Client: The target is a thioesterase domain-containing protein from Mortierellaceae, possibly just one domain of it: MGTRVDGLGAGVCYENDETPPEETVTPTSLHPLQTFLRIHHGSSTCRNRGAHFLHAKVVDADEDGAVFEYTVQPEDRNFTNNFHGGAIAALIDNLSTAAMFTRERKHFLMGGVSTDLHVTYVGASTVGDVLLVECRATKVGAGLANLSTTIRDKKSGRVIATSTHTKFNTDSRYAPGSRL

The starting minibinder has 67 residues: PIELSPEQREAQREFTAALRRLYAAQEEDPRAAGISPSVRQRLSERRLPLLQEVLDLMLYFNYLYNN

Modelled complex:
Amino acid sequence: MGTRVDGLGAGVCYENDETPPEETVTPTSLHPLQTFLRIHHGSSTCRNRGAHFLHAKVVDADEDGAVFEYTVQPEDRNFTNNFHGGAIAALIDNLSTAAMFTRERKHFLMGGVSTDLHVTYVGASTVGDVLLVECRATKVGAGLANLSTTIRDKKSGRVIATSTHTKFNTDSRYAPGSRL
Amino acid sequence: PIELSPEQREAQREFTAALRRLYAAQEEDPRAAGISPSVRQRLSERRLPLLQEVLDLMLYFNYLYNN
């Protein structure tokens, strides 16, 4: 497993009852998020797909950033029992992108794709540690977005990692009817 | 241009709907309140669940893209 630089777009989704029944085999409507959670409840599978980041909780936000609370999960550890550096990078990739949506913007409506992700690993953390992940949208322009992240241990305040993250806008690659 | 499957299009609609709910819940225009662009305006606590929904749907959309 490694850090994944994700473009936005999607593979397969499930829909609510307002869609034809052939895509939902159960008689009840499943919220797409509930379906997603059912598919990825396994620890190692969730880590490989980034789904374990569903444990991240938004605890604060402003117009240009957000703070998330994240408890280090068993699937995040490396062989030395610490939060794996690749998993930290994946967490930053996903959470920093979400911080662009704290206010309405003209660009990055589909989230863009990463061109650079730089992570400085400062301190160790292990399973059960509660981290505060502060993400800032430093600039969101028409073509490029610059994001920054600082991860701190909630209890001690120690810095765990810092990051800069550059994204390229891909809105124009979607048909106009796909985004309005 | 990228063409979305029906599943991808529905996920995109859900994500867009979540964004619209979040943005509709914002209480005031910072410019109308005299807040300069350099002053960060905090989202109210009742809007944090809406931002959480946006995050969850973004992760779901990314899952669909990668699978």

Where does it sit?

Consultant: The binder's second helix lies against a largely hydrophobic patch that includes target V58, F68, L95 and A98. Its first helix covers target F101 and M110, and the connecting loop follows an acidic stretch, target D60 to D64. All structures and binding changes here are computed predictions, unconfirmed by measurement. Each candidate is compared with the parent, the best design so far.

Client: Binder Q52, in the second helix, hydrogen-bonds to the backbone of target A56 and V58. Is Q52→K neutral as far as binding goes?

Consultant: No, it's predicted to be detrimental, so the parent stays. Lysine only grazes those residues, and the binder shifts. An amide can both donate and accept hydrogen bonds, which probably suits this stretch of backbone better.

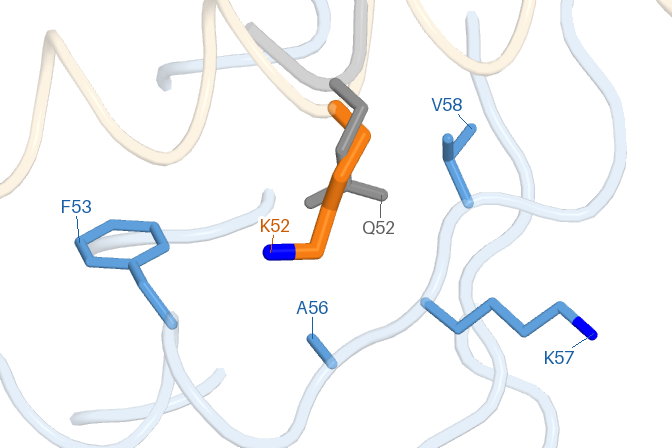
Q52→K near target A56, K57 and V58, with the old side chain gray, the new one orange and target residues blue. These views use one predicted model apiece and draw its polar contacts as dashes; the text follows the consensus of the predictions, so the two can differ.

Client: Binder P1 brushes target R173, and R42, in the connecting loop, forms a salt bridge with target D60. Do P1→A and R42→M impair binding?

Consultant: Yes, predicted binding is impaired, and neither is kept. A1 meets target A175, but the salt bridge goes, the binder moves, and its loop loses backbone hydrogen bonds to target A61 and E63. Losing the charge may loosen the loop, though neither mutation is isolated.

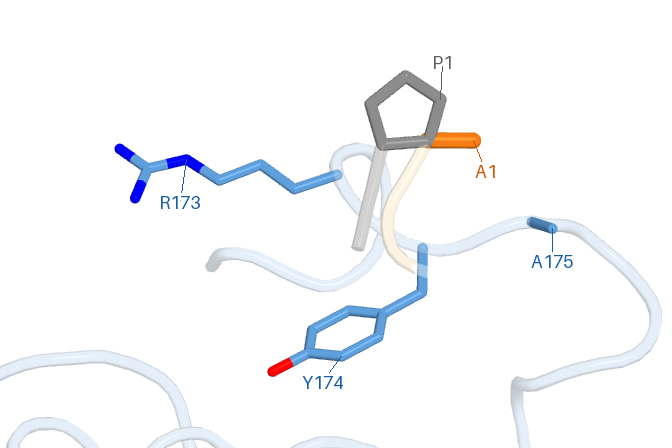
P1→A beside target R173, Y174 and A175.

Client: Binder L19, in the first helix, rests against target F101. What would you expect L19→R to do to binding strength?

Consultant: Probably strengthen it, so this becomes the parent. Arginine still lies against F101. Its long stem may replace leucine's contact while its charged tip tolerates water, but the contacts alone don't explain the gain.

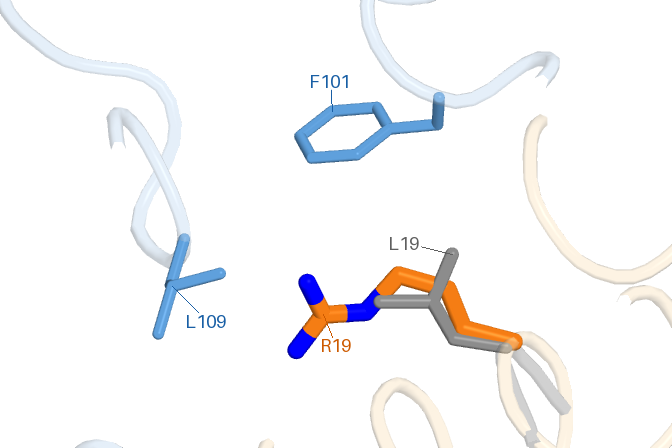
L19→R with target F101 and L109.

Client: Binder R19 touches target F101, and loop residue L43 makes a backbone hydrogen bond with target A61. Do R19→W and L43→V leave binding intact?

Consultant: No, they're predicted to impair it severely, and both are dropped. No reliable bound arrangement emerges, so there are no new contacts to read. Tryptophan's bulk or valine's branching near the backbone could be responsible.

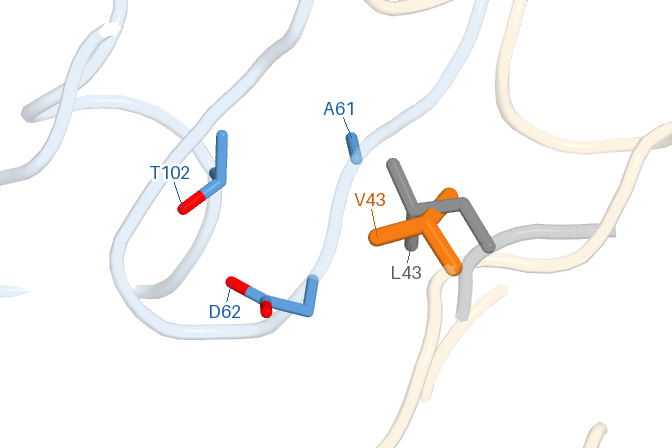
L43→V near target A61, D62 and T102.

Client: Binder I2 contacts target R173 and Y174, R19 meets target F101, and Y63, late in the second helix, touches target F36 and N48. Would I2→W, R19→F and Y63→V be worth keeping?

Consultant: No, predicted binding declines sharply, and the binder can't be placed with confidence. Both candidates with an aromatic at position 19 fare badly, which is suggestive, but each carries other mutations.

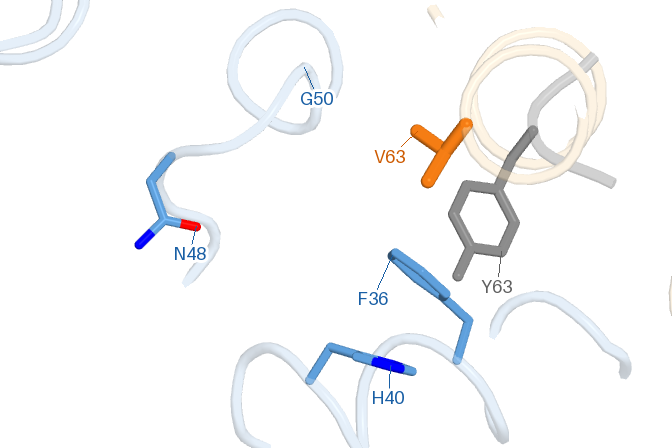
Y63→V among target F36, H40 and N48.

Client: Binder E3 has no lasting target contact, while L51, in the second helix, sits against target V58 and T102. Do E3→I and L51→Y weaken the interaction?

Consultant: No, the modelled interaction is essentially unaffected, and the parent stands. I3 skims the target. Y51 reaches further, adding contacts that include target A66 and F68 and a hydrogen bond to the A98 backbone, while binder V54 loses target F101. The cost of burying a hydroxyl may offset the extra packing.

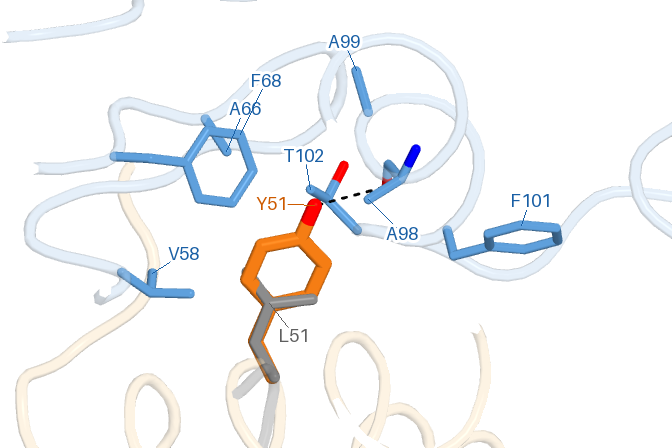
L51→Y among target V58, A66, F68, A98 and T102.

Client: One helical turn along, binder L55 nestles against target F68 and L95. Is L55→F a neutral change?

Consultant: Yes, neutral in the prediction, so leucine stays. The ring keeps both partners and adds target A56, while binder M58 loses target A98. The site seems to accept more bulk without rewarding it.

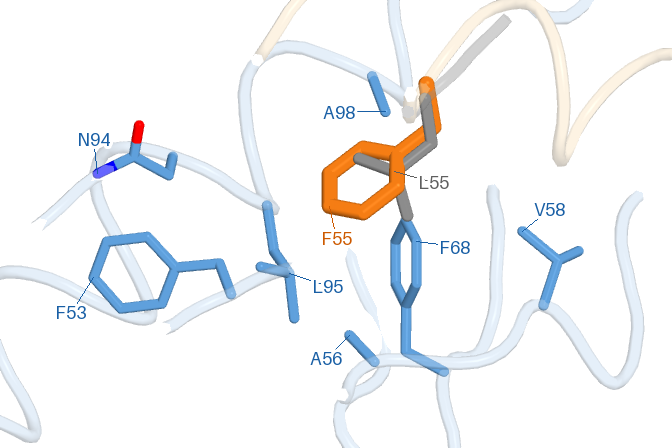
L55→F with target A56, F68 and L95.

Client: Binder R20, in the first helix, grazes target L180, and D56, in the second, grazes target L33 and L54. Do R20→L and D56→L impair binding?

Consultant: No, computed binding is left intact, and the parent is unchanged. L20 just reaches target E104, and L56 target L54. Both seem too peripheral for added hydrophobicity to pay.

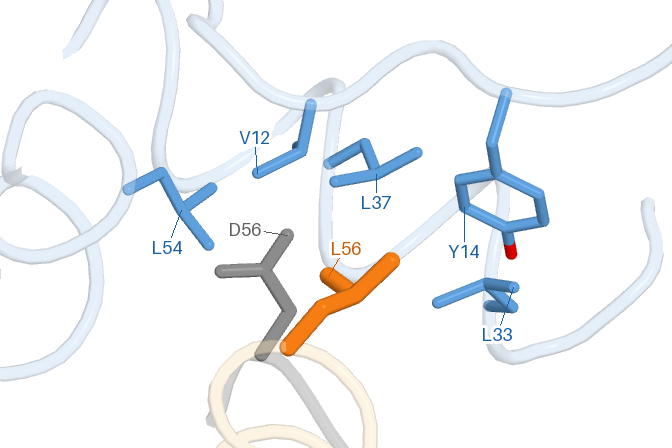
D56→L near target L33, L37 and L54.

Client: Binder Q12, in the first helix, touches target M110 and hydrogen-bonds to the S178 backbone. Binder L51 touches target V58 and T102. What would you expect from Q12→M and L51→F?

Consultant: Probably stronger binding, and both are carried forward. M12 keeps M110 but loses the hydrogen bond. F51 adds target A66, F68 and A98, and binder I2 gains a backbone hydrogen bond with target A175. Filling the hydrophobic pocket without tyrosine's hydroxyl is a plausible reason, though the credit can't be divided.

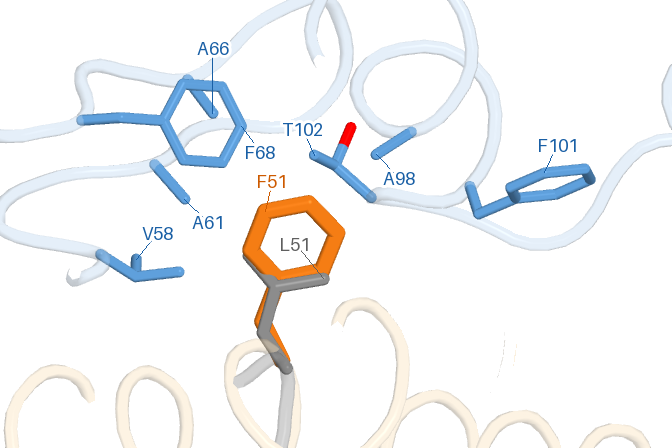
L51→F among target V58, A66, F68, A98 and T102.

Client: Binder M12 leans on target M110, and P30, further along the first helix, has no regular partner. Do M12→Q and P30→R leave binding intact?

Consultant: No, they impair predicted binding, so the parent stays. Q12 keeps M110 and hydrogen-bonds to the backbone of target L180, and R30 forms a salt bridge with target E63. Binder M58 loses target N94, but these contacts don't clearly explain the decline.

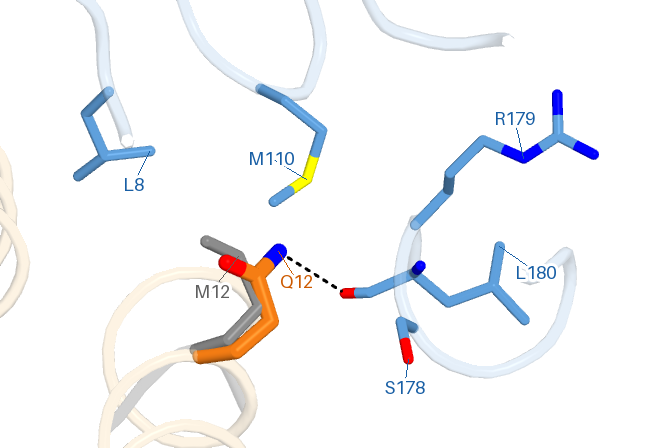
M12→Q near target M110, S178 and L180.

Client: Binder R21 makes no stable target contact, Q52 bonds to the backbone of target A56 and V58, and L59, in the second helix, lies against target F53, L54 and N94. Would R21→S, Q52→S and L59→E be worth adopting?

Consultant: No, predicted binding falls steeply, with no dependable model of the complex. Serine may be too short to reach the target backbone, and glutamate would put a charge against hydrophobic side chains. Neither explanation is tested alone.

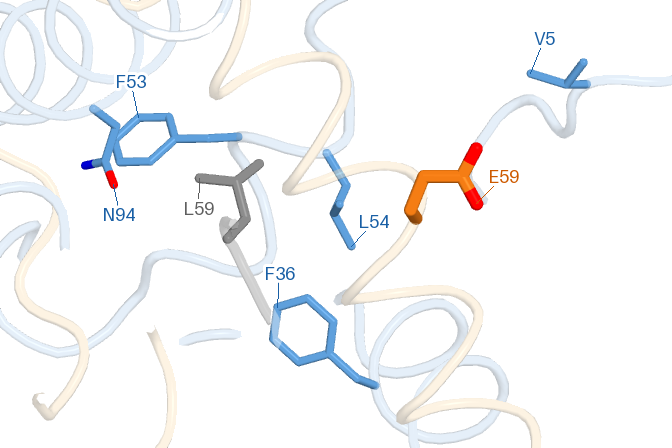
L59→E, laid onto the parent's pose, near target F53, L54 and N94.

Client: Binder E14, in the first helix, has no consistent partner, while M58, in the second, touches target N94, T97, A98 and F101. Do E14→N and M58→N weaken the interaction?

Consultant: No, it's predicted to be essentially unaffected, and neither is taken up. N14 brushes target H31, and N58 retains only F101. Binder R40 gains a salt bridge with target D62, which may compensate, or methionine's extra contacts may be worth little.

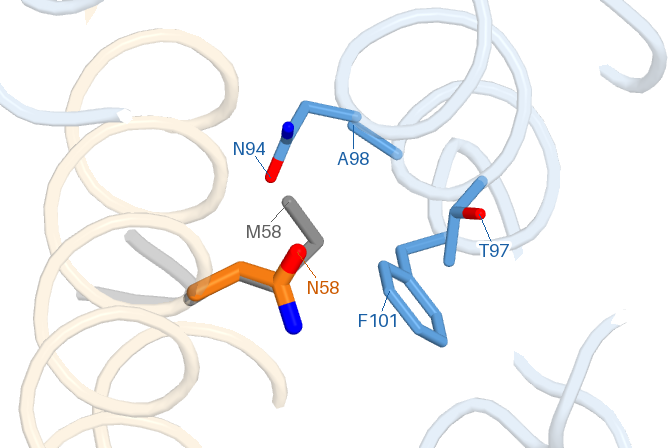
M58→N with target N94, T97, A98 and F101.

Client: Binder M12 touches target M110. In the second helix, R47 has no steady partner and Y65 hydrogen-bonds to target Y174. Are M12→Q, R47→Q and Y65→L neutral together?

Consultant: No, they're predicted to be beneficial, and this is the new parent. Q12 contacts target M110 and R179, Q47 stays free, and L65 hardly reaches Y174. Binder R13 and T16 also engage target R179, and F15 gains target M110, so the first helix may sit better against the target's tail. M12→Q now features in both a loss and a gain, so the accompanying mutations seem to matter.

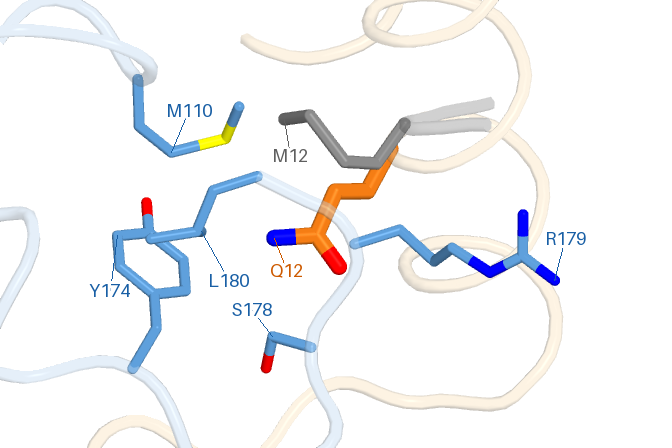
M12→Q beside target M110, R179 and L180.

Client: Binder E7 and P30, both in the first helix, lack lasting target contacts. Do E7→D and P30→R impair binding?

Consultant: No, they improve predicted binding, and both are kept. D7 stays clear of the target, R30 forms a salt bridge with target E63, and binder R40 gains one with target D64, despite nearing the positive target R103. Better charge pairing may help, but the same R30 bridge appears in an earlier, weaker candidate, so it guarantees nothing.

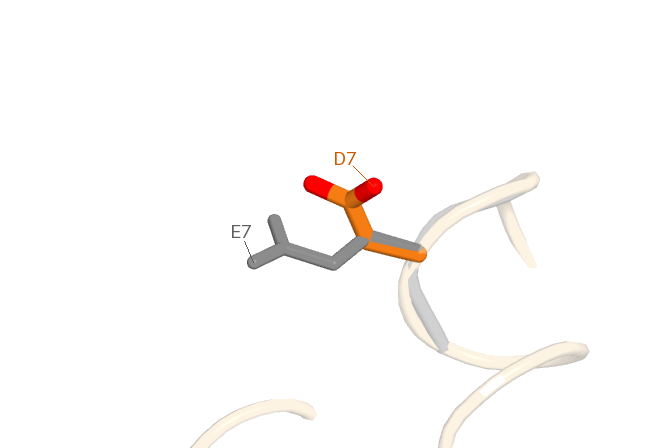
E7→D, with no target residue close enough to be drawn.

Client: Binder E3 grazes target A175. Binder R19 touches target F101 and L109 and hydrogen-bonds to the L109 and L180 backbone. Y60, in the second helix, covers target P32, L33 and F36. What would you expect E3→D, R19→K and Y60→R to do?

Consultant: Probably nothing to binding strength, so the parent stands. D3 has no regular contact, and K19 keeps F101 and the L109 bond. The binder shifts, leaving R60 only skimming target R4, D6 and F53. Lysine plausibly stands in for arginine, but the contacts don't explain why losing Y60 costs so little.

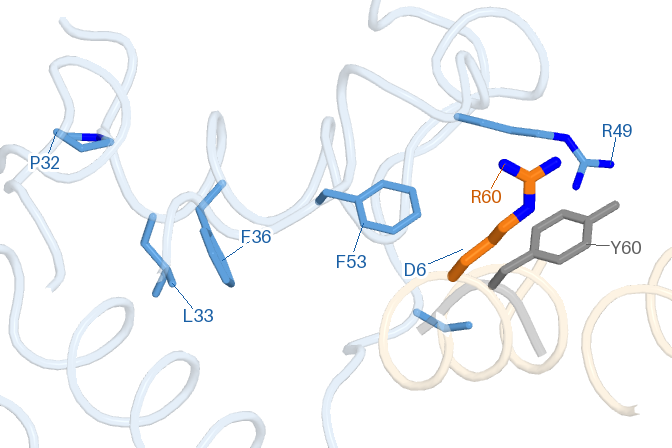
Y60→R near target D6, P32, L33, F36 and F53.

Client: Which design is best overall?

Consultant: The one carrying E7→D, L19→R, P30→R, R47→Q, L51→F and Y65→L. It is predicted to bind far better than the start, with a confidently modelled interface: PIELSPDQREAQREFTAARRRLYAAQEEDRRAAGISPSVRQRLSERQLPLFQEVLDLMLYFNYLLNN

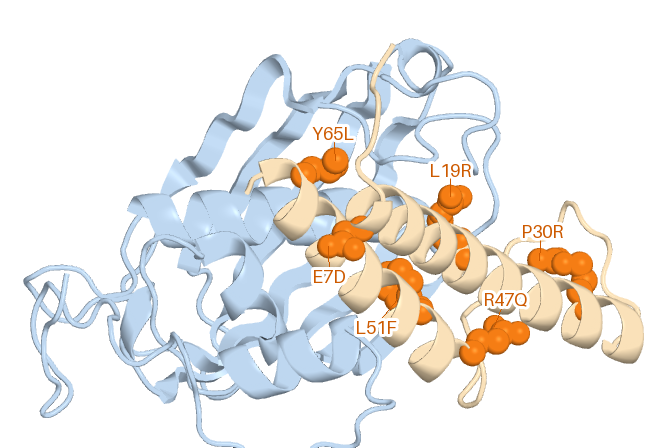
The whole final complex, with the target pale blue, the binder pale orange and side chains that differ from the start as orange spheres.

Client: What does this target want from a binder?

Consultant: The predictions favor a hydrophobic face on the second helix: phenylalanine at 51 among target V58, A66 and F68, leucine or phenylalanine at 55, and leucine at 59, with Q52 bonding to the target backbone. Beside target F101, they favor a long, positive side chain at binder position 19, where arginine gives the only gain traced to a single mutation.

Along the acidic stretch, the best model pairs binder R30, R40 and R42 with target E63, D64 and D60, and keeps the loop's backbone hydrogen bonds. Binder I2, Q12 and T16 hold the target's tail, while positions 56, 58 and 60 appear tolerant.

The predictions argue against lysine at 52. From combined mutations, and so less certainly, they also discourage serine there, aromatics at 19, a negative charge at 59 and removing R42. Extra contacts alone don't reliably improve predicted binding.